# Tuning a minibinder against a bacterial DUF1667 protein

The target is a bacterial DUF1667 domain-containing protein.

Target sequence: MNEAKTLTCIVCPIGCTIDIKKENNGFMINGNKCKRGEKYAIEELTAPKRIVTTTVKVNNSVHPVVSVKTSEPVPKEKIFDIMEVISNTEVTAPVKIGDIIVKDILDTGVDIVATRNAKEI

Starting binder sequence: SEKVDMFLKILEEMGVPPEIQKKVKKEFLFQYKMNSKIIEAIKTYEDMSFFVEDMLANFLEDDFFNS

Modelled complex:
Amino acid sequence: MNEAKTLTCIVCPIGCTIDIKKENNGFMINGNKCKRGEKYAIEELTAPKRIVTTTVKVNNSVHPVVSVKTSEPVPKEKIFDIMEVISNTEVTAPVKIGDIIVKDILDTGVDIVATRNAKEI
Amino acid sequence: SEKVDMFLKILEEMGVPPEIQKKVKKEFLFQYKMNSKIIEAIKTYEDMSFFVEDMLANFLEDDFFNS
């Protein structure tokens, strides 16, 4: 599979435009000015990660849901499985911002945390 | 659906720019598909407005700076 991308490097103030293409046993990388930019481009092409934001059901609260997100970016390929776990998760108020709703979700080392308070009725 | 219509009405009432509304609608449909049990638990306009405000804030923080 010969995937190719054009990226803007975010690891230094220069903001290099990096072209990266996967080759047989390596990568063809152009436009980076440092090793950190090279690493960034490889990781973005091979292991893209995203913050997941969503909601969970909350019981005994004024509103029936509370917003949550991943504590760190998770592998993009795991997002659907993570959503499946979250869709079956319920919590009971009170909930405070930063509370861990699901710890170490799907063995990613990442927690699902509340981004809002949910007060008890 | 009725939930989708309510969602879009709230976005319009909040004055969200059309470009942002289009992106947020895609995210809402994804959330509804994957998290329908939770979305169906939202019964009132006030609760939906609360949900939309939170979703919009989180979505704009990530997408606004990366788009």

All structures and effects on binding here are computed, and none has been tested experimentally.

## Helix 4 and its neighbours

The first design makes A57L in binder helix 4, where the alanine has no steady target contact. Taken on its own, A57L is predicted to favor binding, and it is carried forward. The leucine makes no steady contact either. Binder N58 gains a hydrogen bond to target T115, while F30 and I38 lose contact with target M83 and V56, respectively. Any benefit is probably indirect, perhaps through the binder's own packing.

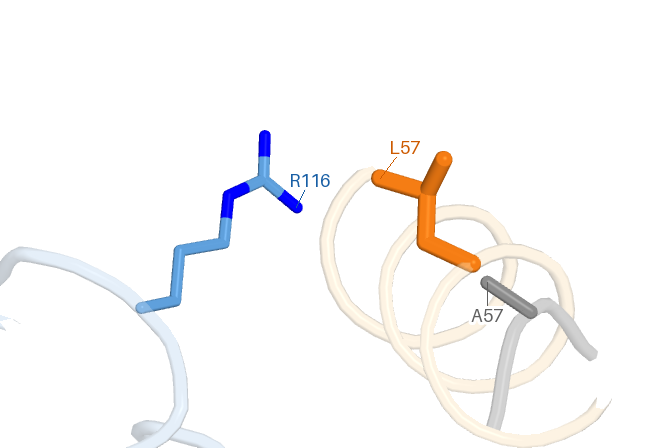
A57L near target R116, with the old side chain in gray, the new one in orange and target residues in blue. Dashes in these pictures mark polar contacts in a single prediction; the description keeps to bonds found in a majority of the models.

F50N+F59Q replaces two rings on that helix. F50 lies against target H63 and R116, with a backbone hydrogen bond to the latter, and F59 rests on target T53. This design is predicted to bind more loosely than the best design so far and is dropped. The binder shifts: N50 still touches R116 but not H63, Q59 has no steady partner, and binder K37 loses its bond to target N88. Neither mutation can be blamed alone.

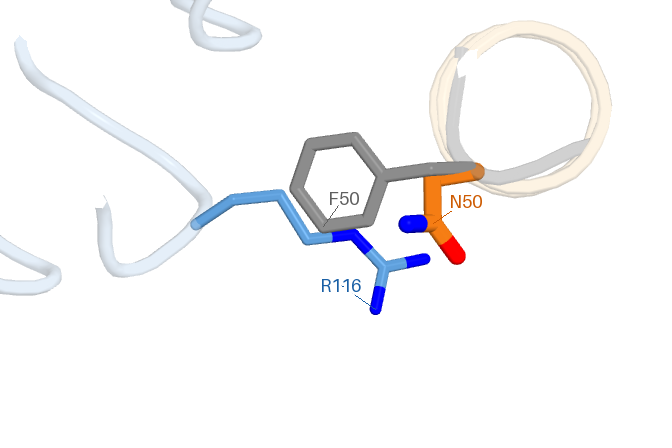
F50N beside target R116, with the old binder laid onto the new pose.

Q31S+D54N alters two polar contacts. In helix 2, Q31 hydrogen-bonds to target T54 and the T53 backbone, while D54 bonds to target S67 and forms a salt bridge with target R116. The calculations indicate that the pair strongly disfavors complex formation. No reliable binding arrangement emerges. Serine may be too short to reach the target strand, and asparagine lacks the charge that suits arginine.

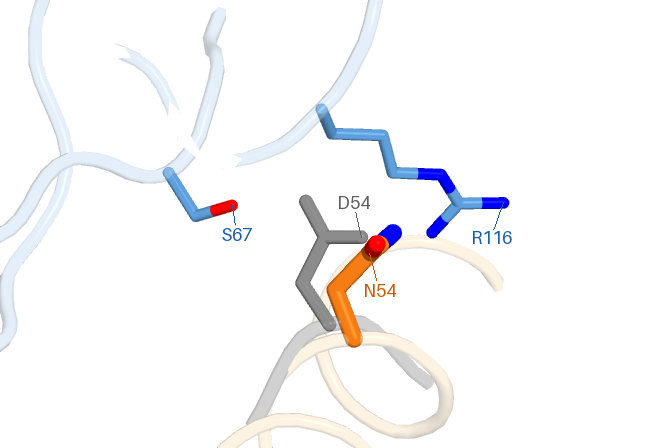
D54N with target S67 and R116, the variant laid onto the earlier design's pose.

Next comes F30H+I42T+F50N+E53Q. F30 grazes target I79, F80 and M83, I42 touches target V65, F50 meets target H63 and R116, and E53 pairs with that arginine. The predicted outcome is a large loss of binding. The binder cannot be placed with confidence, plausibly because it gives up nonpolar surface and a complementary charge together.

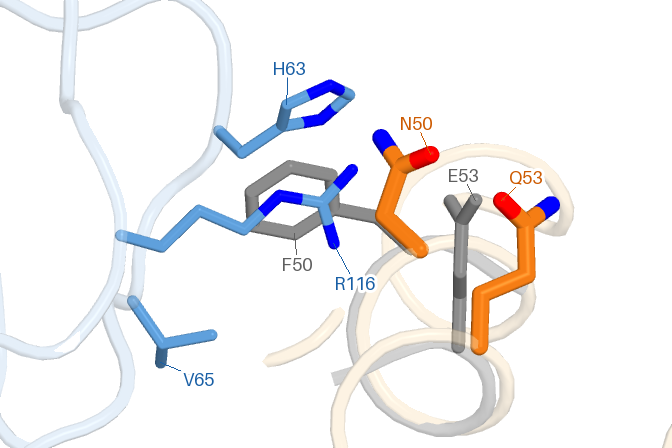
F50N and E53Q near target H63, V65 and R116, overlaid on the earlier design's pose.

## The edges of the interface

In I42L+D47Q+F59N+D62Y, the old I42 touches target V65, and D47 bonds to target H63 while resting on P64. F59 contacts target T53, to which D62 hydrogen-bonds. Affinity is estimated to be lower than that of the best design so far. L42 keeps V65 and Q47 keeps P64, but the H63 bond goes, N59 has no steady contact, and Y62 only brushes target I51. Lost polar contacts, including binder E53's salt bridge, may outweigh a new bond from binder N66 to the target T8 backbone.

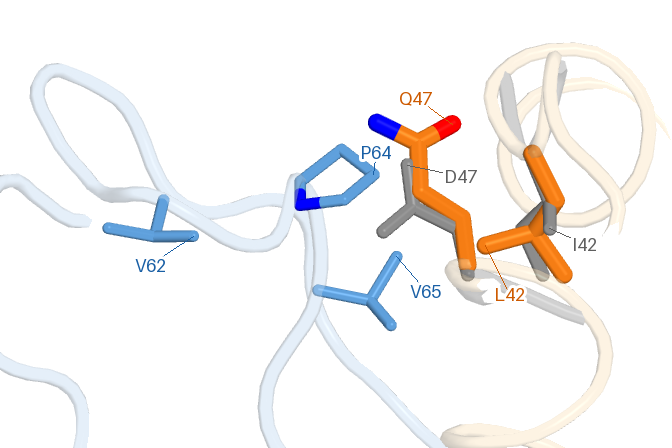
D47Q and I42L with target V62, P64 and V65, the old binder laid onto the new pose.

E27I+F30S+F50S+F64Y mostly changes glancing contacts: E27 with target T53, F30 with target I79, F80 and M83, and F64 with target I51. F50 sits more firmly on target H63 and R116. Modelling suggests much poorer binding, and gives no dependable pose. Trading two large rings for serines is a plausible cause, although the mutations are not tested separately.

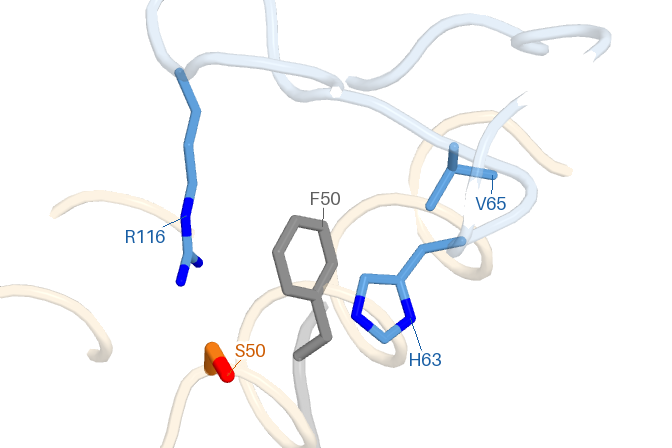
F50S near target H63, V65 and R116, overlaid on the earlier design's pose.

## Along the target's strands

N35Y+I42M+D47E+D54L involves the binder loop residue N35, which hydrogen-bonds to target T54 and the T55 backbone and touches S87. I42 meets target V65, D47 meets target H63 and P64, and D54 engages target S67 and R116. Taken together, these mutations are predicted to disfavor binding strongly. The modelled complex is too uncertain to read, but tyrosine and leucine are unlikely to reproduce the close polar bonds of N35 and D54.

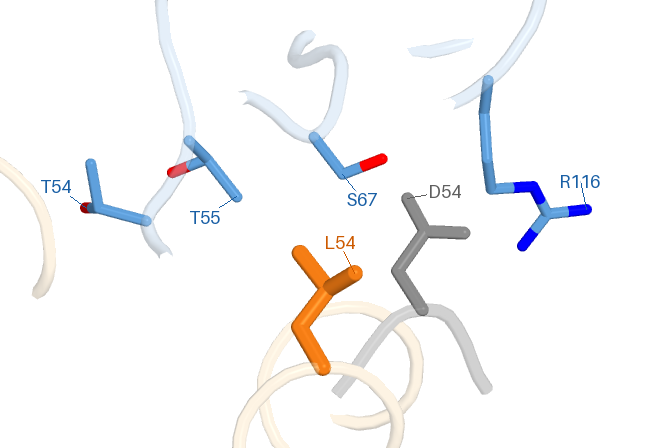
D54L among target T54, T55, S67 and R116.

N35W+N58D changes the same loop residue along with N58, which touches target T53 and bonds to target S67 and T115. The binder is expected to be far looser than the best design so far, and it finds no convincing placement. Tryptophan may be too bulky beside the strand, while aspartate cannot donate hydrogen bonds as asparagine does.

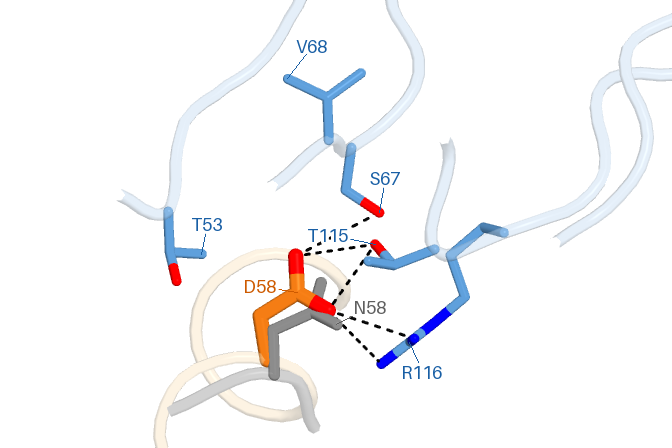
N58D with target T53, S67, V68, T115 and R116.

M34L+A41S+E53N+N58D combines that change at N58 with others. M34 lies on target F80 and M83, A41 skims target P64, and E53 pairs with target R116. The calculations indicate that this set disfavors complex formation. Without a trustworthy pose, the lost charge at 53 and the lost amide at 58 are only candidate explanations.

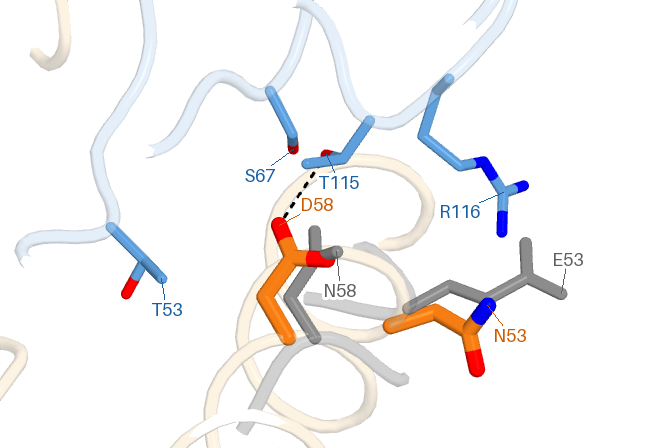
N58D and E53N with target T53, S67, T115 and R116.

D47E+F51K lengthens the acid beside target H63 and P64 and replaces the ring resting on target T55. The computed outcome is a large loss of binding, with no well-defined complex. Lysine may put a charge where the interface, or the binder's own core, needs a nonpolar group, though D47E could contribute too.

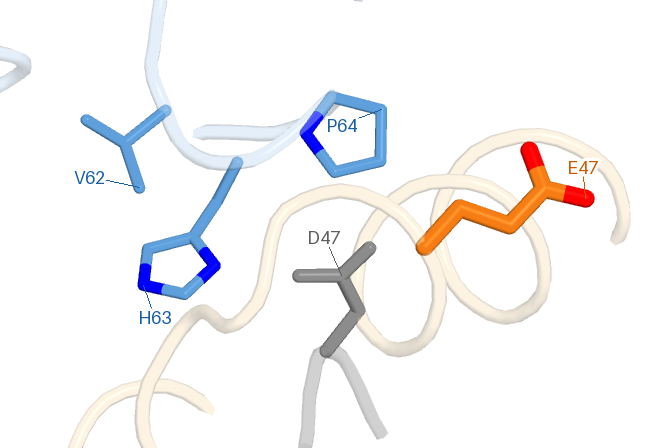
D47E near target V62, H63 and P64, overlaid on the earlier design's pose.

## The binder's C-terminal stretch

S67Q changes the binder's own terminal serine, which has no steady target contact. Affinity is estimated to be lower than that of the best design so far. Q67 finds no steady partner either, yet binder F50 stops packing against target R116, E53 loses its salt bridge there, and D54 loses packing against target S67. The local contacts do not explain these distant changes.

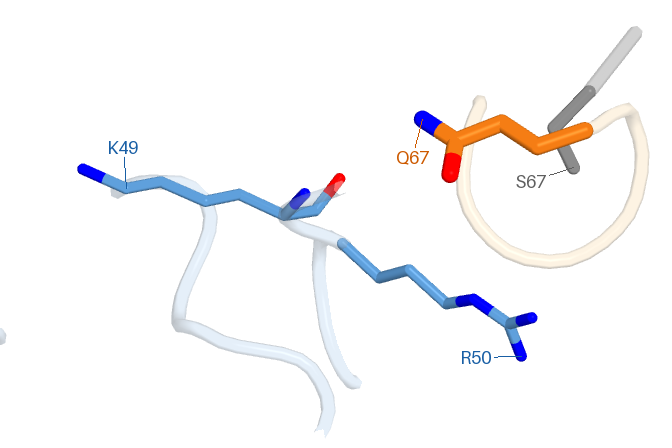
Binder S67Q near target K49 and R50.

N58K replaces only the asparagine that touches target T53 and bonds to target S67 and T115. Modelling suggests poorer binding, and the binder's position becomes uncertain. Along with the N58D designs, this hints that a compact, neutral amide suits the site better than either charge. A57L is still the only mutation retained.

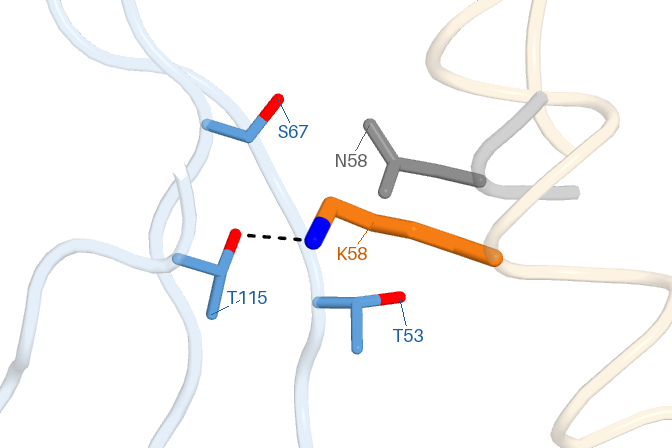
N58K with target T53, S67 and T115.

## Helices 2 and 3

I38S+A41L redistributes bulk along helix 3. I38 lies against target T55, K57 and V65, whereas A41 hardly reaches target P64. Taken as a pair, the mutations are predicted to favor binding strongly, and both are carried forward.

L41 now covers target K57 and V65, and the small S38 sits against T55 and V56. In helix 2, F30 settles onto target I79 and M83, and E27 gains a salt bridge to target R50, although binder N58 loses its bond to target T115. Leucine suits valine and the nonpolar stem of lysine, so it may take over the isoleucine's job while serine lets the binder sit closer. The credit belongs to the pair.

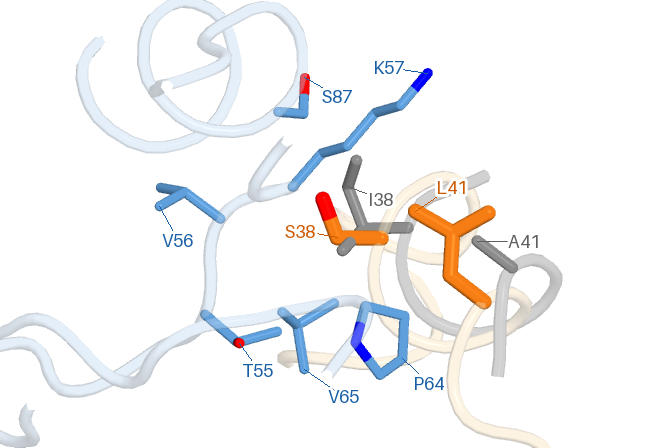
I38S and A41L with target T55, V56, K57, P64, V65 and S87.

Q31N+F50H+F59Q+S67Q comes next. Q31 bonds to target T54 and the T53 backbone and touches M83, while F50 lies on target H63 and R116. Binder F59 and S67 have no steady contacts at this point. The design is predicted to bind more tightly than the best design so far, and all four mutations stay.

N31 preserves the strand bonds with a shorter amide. H50 rests on target R116 and makes a backbone hydrogen bond to it, and neither glutamine has a steady partner. Binder E27 trades its salt bridge for a bond to the target T53 backbone, M55 reaches T53, and N58 reaches target K69, while some packing on target M83 and V56 goes. A closer fit along the strand may explain the gain. S67Q was unfavorable alone earlier, so it may simply be a passenger.

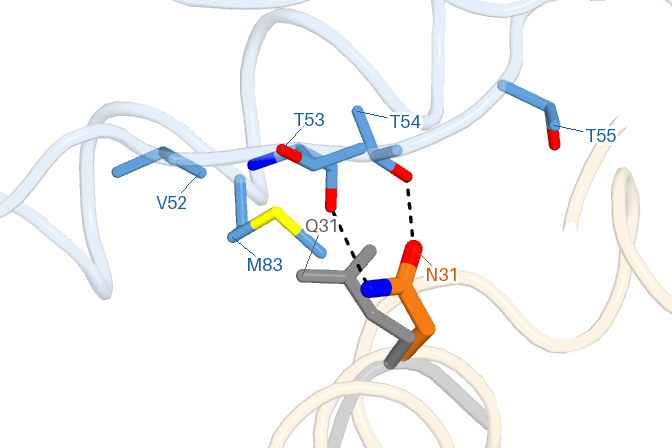
Q31N with target V52, T53, T54, T55 and M83.

M34F puts a ring in place of the methionine lying on target F80 and M83. The calculations indicate that it disfavors complex formation, so M34 stays. F34 touches the same residues, and the distant salt bridge between binder D62 and target R50 disappears. The contacts offer no clear explanation, though flexible methionine may fit this patch more easily.

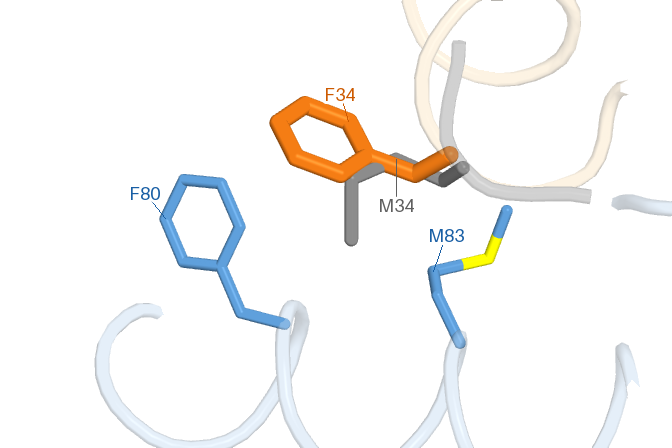
M34F against target F80 and M83.

## From target R116 to the hydrophobic patch

H50F+D54N changes two partners of target R116: H50 rests against it, and D54 forms a salt bridge with it while bonding to target S67. The predicted outcome is a large loss of binding. F50 still touches R116 but without the backbone bond, and N54 bonds to target T115 instead of S67. The salt bridges from binder positions 53 and 54 both vanish, and a new one from D47 apparently does not compensate. This fits a need for negative charge at 54, though H50F may share the blame.

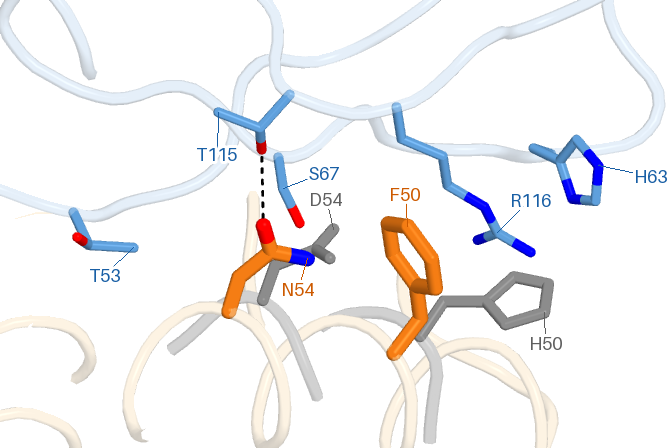
D54N and H50F with target T53, H63, S67, T115 and R116.

In M34L+S38I+L41S+H50F, the old M34 contacts target F80 and M83, S38 bonds to the target T55 backbone, L41 covers target K57 and V65, and H50 meets target R116. Affinity is estimated to be far lower than that of the best design so far. The binder shifts, with I38 touching target T55, V65 and S87, S41 making no steady contact, and F50 moving to target H63. L34 keeps only M83, and binder F30 loses F80 and M83. Moving the bulk back to 38 may pull helix 2 off its hydrophobic patch.

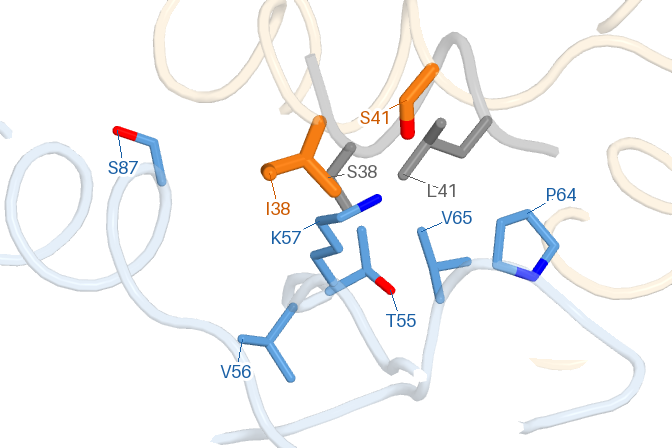
S38I and L41S with target T55, V56, K57, P64, V65 and S87.

F30W+N35E+D54A+N66Q spans the interface. F30 covers target I79, F80 and M83, N35 bonds to target T54 and T55, D54 engages target S67 and R116, and N66 bonds to target R50 and the K49 backbone. Modelling suggests much poorer binding, with no credible pose. Disrupted polar contacts at 35 and 54 are a likely cause, though the larger residues at 30 and 66 may also matter.

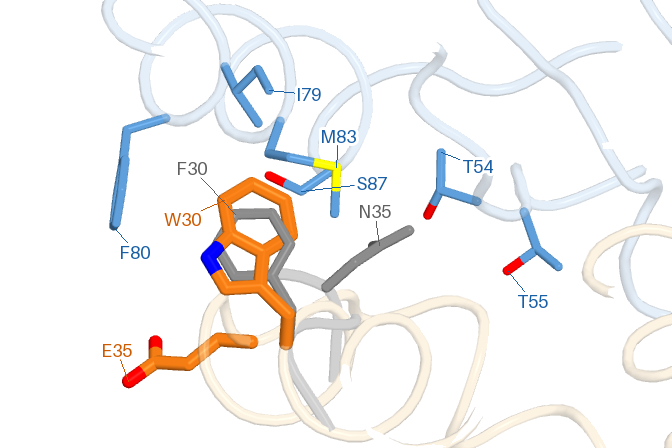
F30W and N35E with target T54, T55, I79, F80, M83 and S87, overlaid on the earlier design's pose.

## The whole interface

The best design overall carries Q31N+I38S+A41L+F50H+A57L+F59Q+S67Q. It is predicted to bind far better than the starting design, and its interface is modelled with confidence.

Final binder sequence: SEKVDMFLKILEEMGVPPEIQKKVKKEFLFNYKMNSKSIELIKTYEDMSHFVEDMLLNQLEDDFFNQ

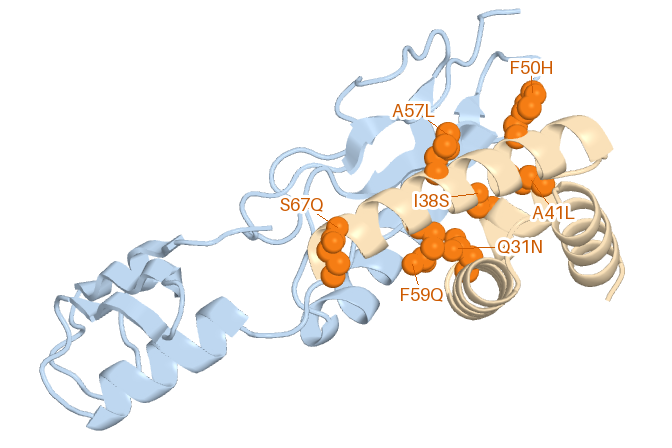
The final complex, with the target in pale blue, the binder in pale orange and side chains that differ from the start as orange spheres.

Along the target's T53 to T55 strand, the predictions favor compact hydrogen-bonding side chains: binder N31, N35 and S38. Around them they favor nonpolar cover, with F30 and M34 on the patch formed by target I79, F80 and M83, F51 on target T54 and T55, and L41 and I42 on target V65. The largest predicted gain comes from pairing a small residue at 38 with leucine at 41.

On helix 4, the favored design sets acids opposite the target's basic residues: E53 and D54 at R116, E61 at K69, and D62 at R50. It also has histidine at 50, leucine at 57 and a neutral asparagine at 58.

The predictions argue most directly against phenylalanine at 34 and lysine at 58, each tested alone. Every design that replaces F30, N35, I42, D47, F51, E53 or D54 also fares worse, but always with other mutations present, so treat those as residues to preserve, with their individual contributions still uncertain.